Substitutions in a minibinder against a Streptomyces DUF4253 protein

The target is a DUF4253 domain-containing protein from Streptomyces, and the sequence used may represent one domain of it. Its site consists mostly of loops, which offer aromatic and aliphatic side chains, acidic groups and exposed backbone.

Target sequence: MSKQYRDDWEKAARFLCDFAMVAPRTGEDWRADAQAVMNLRTSDPRGWLEVNDAPETDAWCDRTHPFIPPFLSEFDTSVFPVPKNAAIQLMSLLHADWFAAWAEPDFDERKEDLMERAEVVLGRFGENAVFYTNATAARDDPEADMFHREQIHECFTDYPLDCGVIAVSPDEVGVFWGFFIGD

The starting design is a helical minibinder of 71 residues: GPPTIPELLESATPEERELHAELWEAVYGFAEAHKGLPGGAEEIVRHARSPEHREAQHALQRLMYAILARR

The predicted pose of the binder on its target:
Amino acid sequence: MSKQYRDDWEKAARFLCDFAMVAPRTGEDWRADAQAVMNLRTSDPRGWLEVNDAPETDAWCDRTHPFIPPFLSEFDTSVFPVPKNAAIQLMSLLHADWFAAWAEPDFDERKEDLMERAEVVLGRFGENAVFYTNATAARDDPEADMFHREQIHECFTDYPLDCGVIAVSPDEVGVFWGFFIGD
Amino acid sequence: GPPTIPELLESATPEERELHAELWEAVYGFAEAHKGLPGGAEEIVRHARSPEHREAQHALQRLMYAILARR
Repeated sequence: MSKQYRDDWEKAARFLCDFAMVAPRTGEDWRADAQAVMNLRTSDPRGWLEVNDAPETDAWCDRTHPFIPPFLSEFDTSVFPVPKNAAIQLMSLLHADWFAAWAEPDFDERKEDLMERAEVVLGRFGENAVFYTNATAARDDPEADMFHREQIHECFTDYPLDCGVIAVSPDEVGVFWGFFIGD
Repeated sequence: GPPTIPELLESATPEERELHAELWEAVYGFAEAHKGLPGGAEEIVRHARSPEHREAQHALQRLMYAILARR
């Protein structure tokens, strides 16, 4: 990966996401690697971004990141597979209020640029990547239009809403998340 | 700034008023199921991952979507 590509990737991830971390796979079960990323326990983090504004509510809600430590079984019940195009749509709005096109200022003018940035971030995982999201629209229809959906999510925080994309390749797992605390 | 939830509810549709009532039912159910949280970290994680907490989050999400998407 060239220095220019790495810089472009980090710029796109920082623009779109509150949290962006990529880790090497340690075995067949990507859920263990995603869990380690969310718990900040991976030994080889790549492209790490941290949410600095998590409220101080208790010891488990860690002052430096908002994820409540997931059980492995939650990756079976709280994230849903999506095709790459749907993952790009979700990724493009991780910075937006409510993670919603209707809330994004000038969305029609910005849509193409946002999706290009999302493609830069997710293209890292290659042609054989599989993607997952906690947006429940994907549970019933992985092909749903993610720009025109209800904002109902299986949250990984105790915030009102959070949204994310997990990208899985043979070599890496990526966890890309946004957090909405209602102001 | 943007209006608060109480301000939005002043002009709520019948659907929005029903969703607001559902939210309070879910919040009450969570509070009853988890009375007197003892403050241990494992207890807090268990409550945050409980079906009652998940229902309260979804009820809030449904209400806010109904209110904000029509604006």

All structures are computed, and each change in binding reflects how a structure prediction rates that variant's interface, with nothing measured.

In the starting model, the binder's third helix lies against target I68 and pairs binder R49 with target E74. The fourth helix follows the target loop from E150 to L161 and ends at target W98 and W102. Each mutant is made from and compared with the current lead, initially the starting design.

H58L, in the binder's fourth helix, gives a poorer predicted binder. The histidine rests against target I152 and hydrogen bonds to the backbone of target H153. Leucine cannot make that bond, which may be why the mutant has no reliably modelled position on the target.

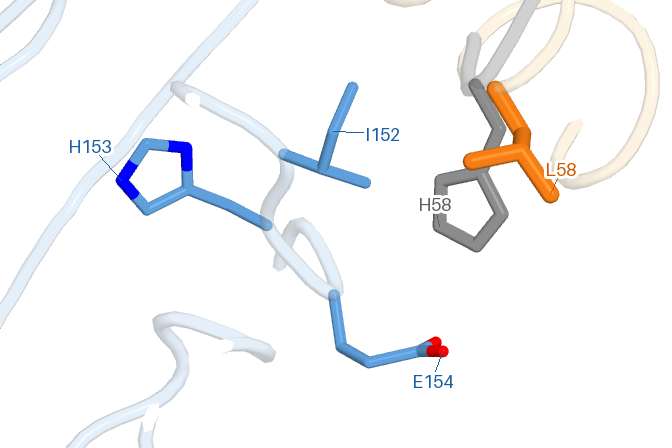
Binder H58L beside target I152, H153 and E154, with the old side chain in gray, the new one in orange and target residues in blue. Each close-up shows one of several predicted models, with close polar atoms joined by dashes; only those that persist from model to model count as bonds in the text.

L68I, near the end of the same helix, is far superior by the score. Both side chains contact target W98 and W102, but the binder shifts: its P2 now meets target A103 and its I5 meets target W98 and G182, while its L60 leaves target P160. Isoleucine branches closer to the backbone, and this shape may seat the binder so that its N-terminus can engage. This mutant becomes the current lead.

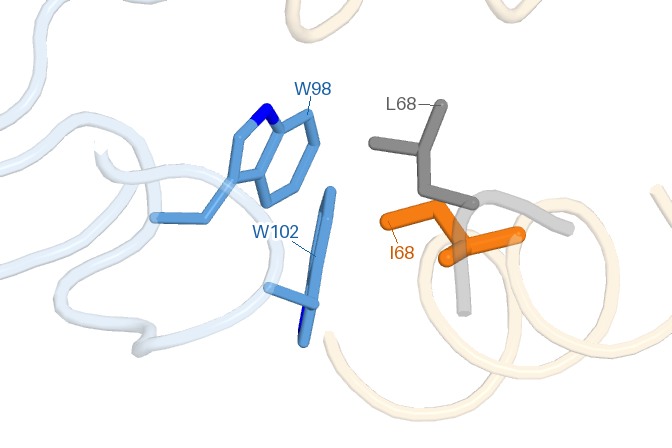
Binder L68I with target W98 and W102.

R49H, in the third helix, yields a much poorer predicted binder. In the current lead, arginine forms a salt bridge with target E74, hydrogen bonds to the backbone of target I68 and touches target F71. Histidine, shorter and mostly uncharged, probably cannot span these partners, and the mutant's placement is uncertain.

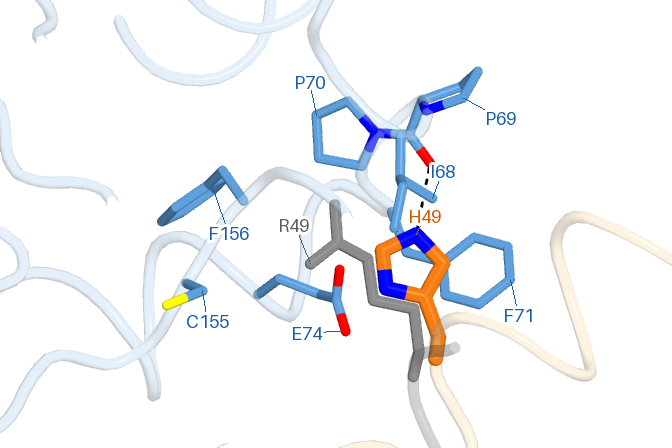
Binder R49H with nearby target residues, including I68, F71 and E74.

The loop substitution G39V is markedly inferior by the score. Binder G39 has no consistent target contact, so contacts do not explain why the model loses a dependable binding mode. The loop may need a backbone conformation that glycine adopts more easily than valine.

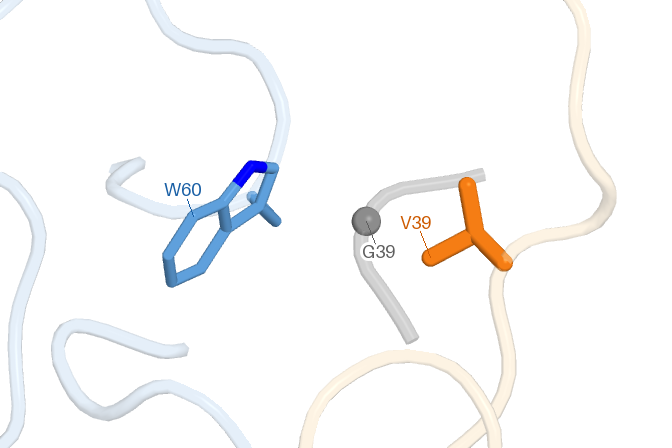
Binder G39V, overlaid on the earlier design's pose, near target W60.

With S11D in the first helix, the design is a far poorer predicted binder. The serine makes no lasting contact with the target, and the aspartate mutant cannot be placed with confidence. The contacts leave this unexplained.

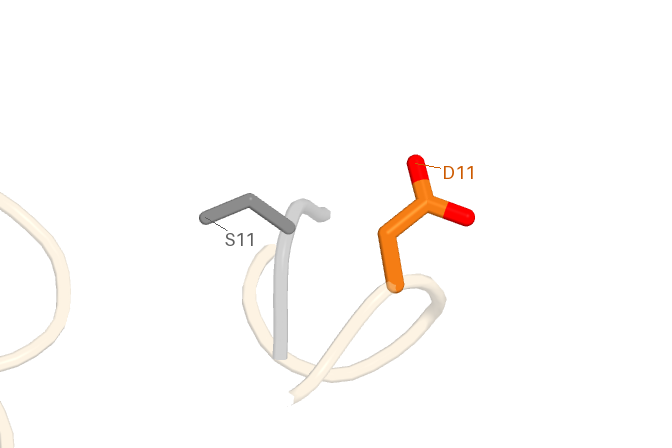
Binder S11D, with no target residue close enough to be drawn.

Q61S, in the fourth helix, proves far inferior by the score. Glutamine lies against target I152 and L161 and hydrogen bonds to the backbone of target H153. Serine only grazes target Q151, I152 and L161, and appears too short to fill the space or reach that backbone.

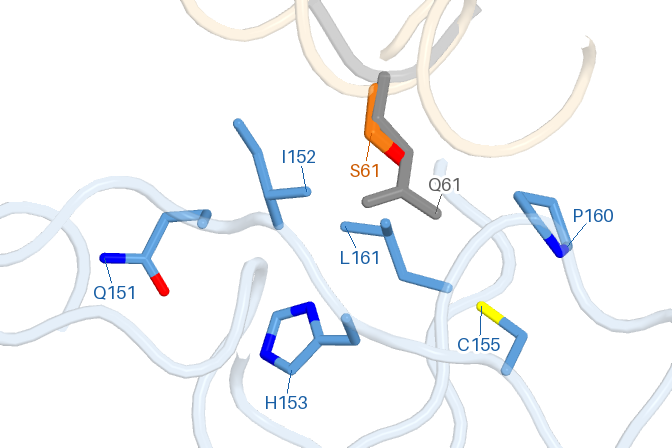
Binder Q61S among target residues including I152, H153 and L161.

I5L, in the first helix, makes a much poorer predicted binder. Isoleucine nestles against target W98, P160 and G182, and its backbone hydrogen bonds to that of G182. With leucine, no convincing complex emerges. Since both are hydrophobic and equal in size, the difference probably lies in shape.

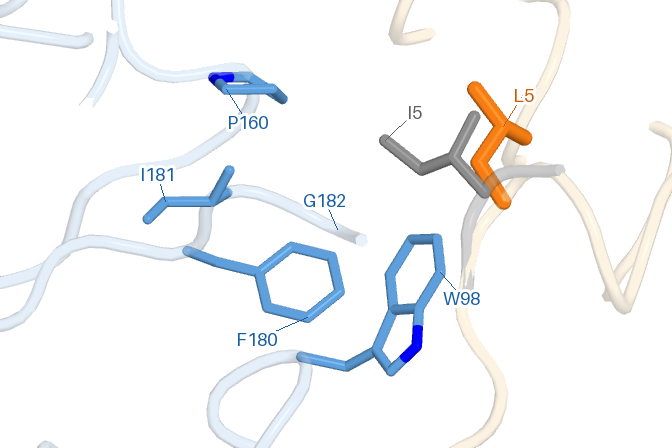
Binder I5L, overlaid on the earlier design's pose, with target W98, P160, F180, I181 and G182.

G39W is also far inferior by the score. It replaces the loop glycine, which has no stable target partner, with a large ring system, and leaves the binding mode unresolved. Together with G39V, this suggests that the loop needs glycine's flexibility or small size.

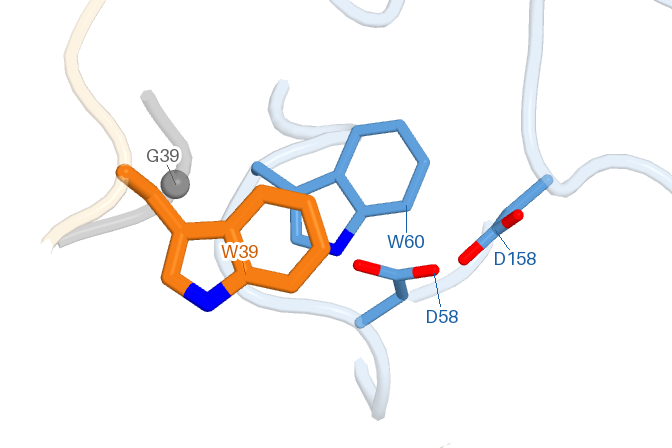
Binder G39W, overlaid on the earlier design's pose, near target D58, W60 and D158.

V45W, in the third helix, produces a far poorer predicted binder. Valine makes a compact hydrophobic contact with target I68, whereas the tryptophan mutant has no well-defined placement. The indole is plausibly too bulky for the space between the proteins.

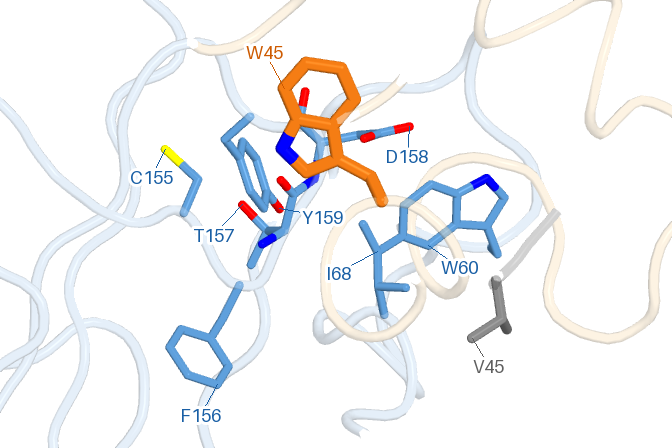
Binder V45W, overlaid on the earlier design's pose, with target W60, I68 and C155 through Y159.

By the score, Y28H in the second helix is greatly inferior. Tyrosine leans on target D158 and hydrogen bonds to its backbone. The histidine mutant is not reliably positioned, perhaps because a smaller, more polar ring covers this surface less well.

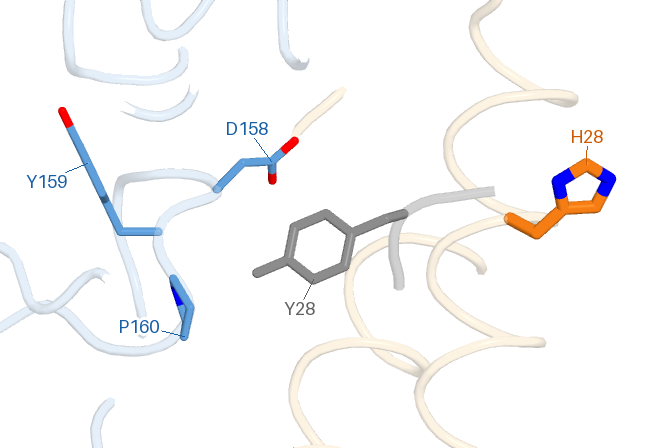
Binder Y28H, overlaid on the earlier design's pose, with target D158, Y159 and P160.

Q57R, in the fourth helix, is a better predicted binder. In the current lead, glutamine only brushes target C155, T157 and D158. Arginine lies against target C155 and hydrogen bonds to the backbone of target T157 and Y159, contacts that glutamine made in the starting model. Its longer reach seems to recover them in the shifted pose. The current lead now carries L68I and Q57R.

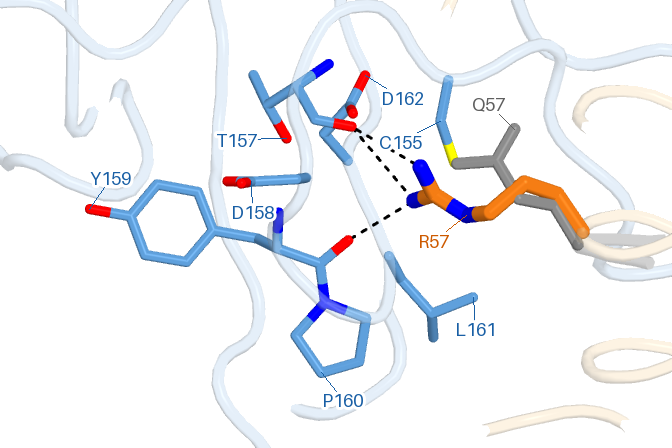
Binder Q57R with target C155 and T157 through D162.

Q61K is far inferior to this lead by the score. Lysine keeps the contact with target L161, touches target C155 and forms a salt bridge with target D162, but gives up glutamine's contact with target I152 and its bond to the H153 backbone. Binder R49, H53 and R54 gain contacts, while binder H58 and R62 leave target I152 and binder I5 leaves target F180. As with serine, losing glutamine's fit at target I152 and H153 is a likely cause, and new charge pairs do not compensate.

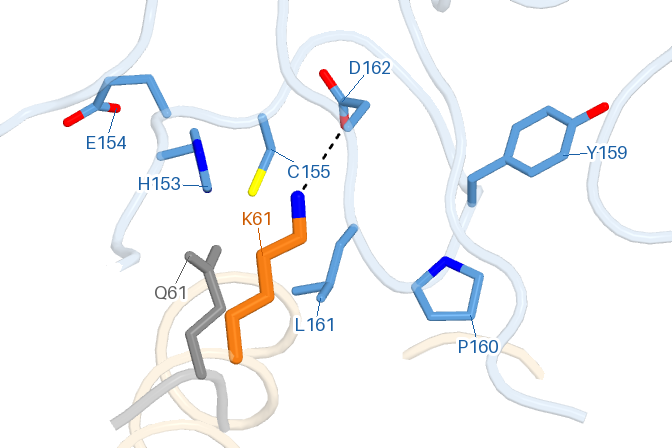
Binder Q61K among target residues including H153, C155, L161 and D162.

Y65E, one turn along the fourth helix, leaves predicted binding about the same. Tyrosine contacts target W98 and Q151, while glutamate contacts target E150 and hydrogen bonds to the backbone of target Q151. Binder H58 also gains a bond to the backbone of target H153. These polar contacts may offset the lost aromatic packing. The current lead keeps Y65.

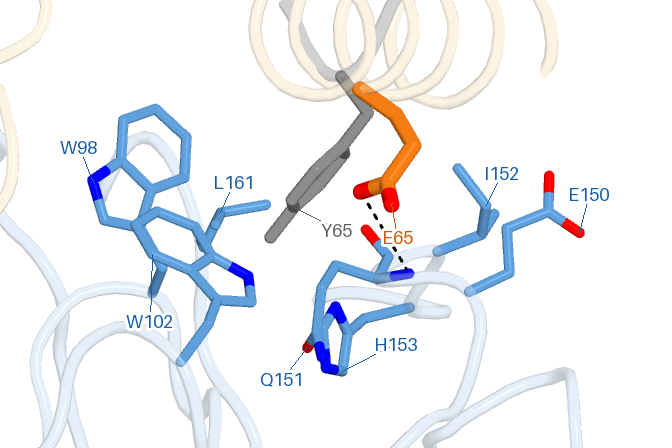
Binder Y65E with target residues including W98, E150 and Q151.

Y28F is comparable to the current lead by the score. Phenylalanine loses the bond to the backbone of target D158 but lies against target D158 and Y159, and binder W24 gains contact with target P160. Set beside Y28H, tested on the previous lead, this suggests that the six-membered ring matters more than the hydroxyl. The substitution is not carried forward.

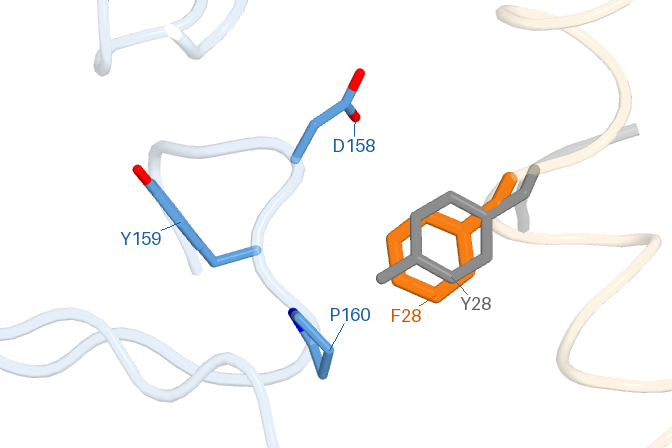
Binder Y28F with target D158, Y159 and P160.

R62Y, in the fourth helix, results in a poorer predicted binder. Either residue touches target I152. Binder Y28 gains contact with target W60 and binder R57 bonds to the backbone of target P160, but binder H58 loses target I152. The ring may displace H58, though these mixed changes do not settle the cause.

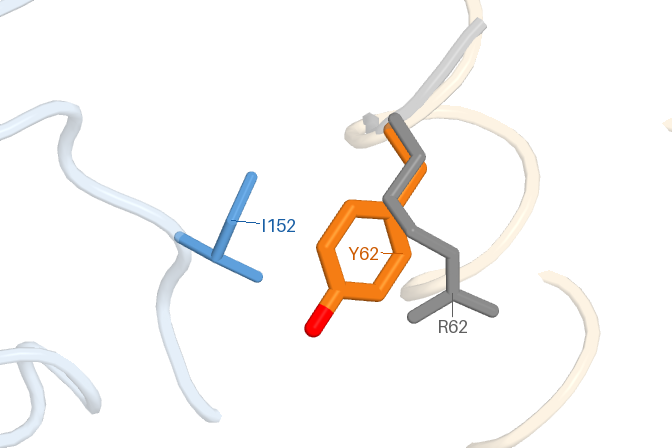
Binder R62Y with target I152.

The best design carries L68I and Q57R, has a confidently modelled interface and is a far better predicted binder than the starting design: GPPTIPELLESATPEERELHAELWEAVYGFAEAHKGLPGGAEEIVRHARSPEHREARHALQRLMYAIIARR

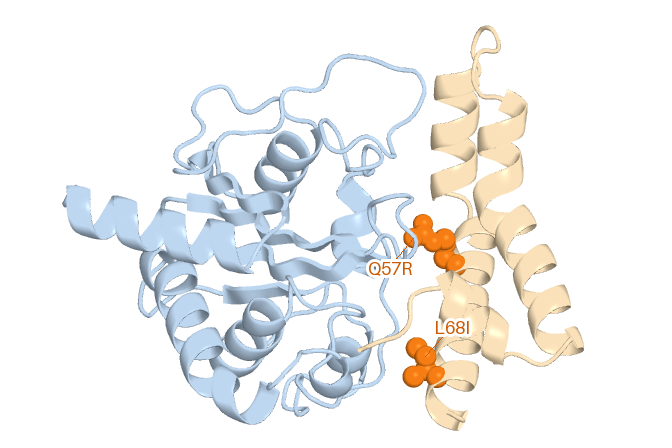
The final complex, with the target in pale blue, the binder in pale orange and the L68I and Q57R side chains as orange spheres.

The predictions favor a binder that covers target W98 and W102 with closely fitted hydrophobic residues. Isoleucine is preferred to leucine at binder positions 5 and 68, with binder P3, L8 and M64 completing the patch. Along the target loop from I152 to L161, they favor polar side chains that reach hydrogen-bonding partners, especially backbone: binder R57, H58 and Q61, with R62 lying against target I152. Binder R49 meets target F71 and E74 and is preferred to histidine, while binder R54, which is untested, pairs with target E154. Binder position 28 accepts tyrosine or phenylalanine, and position 65 tyrosine or glutamate. The predictions disfavor tryptophan at binder position 45, tyrosine at 62, and serine or lysine at 61, even when lysine adds a salt bridge. They also favor keeping binder G39 and S11, although neither makes steady contact with the target.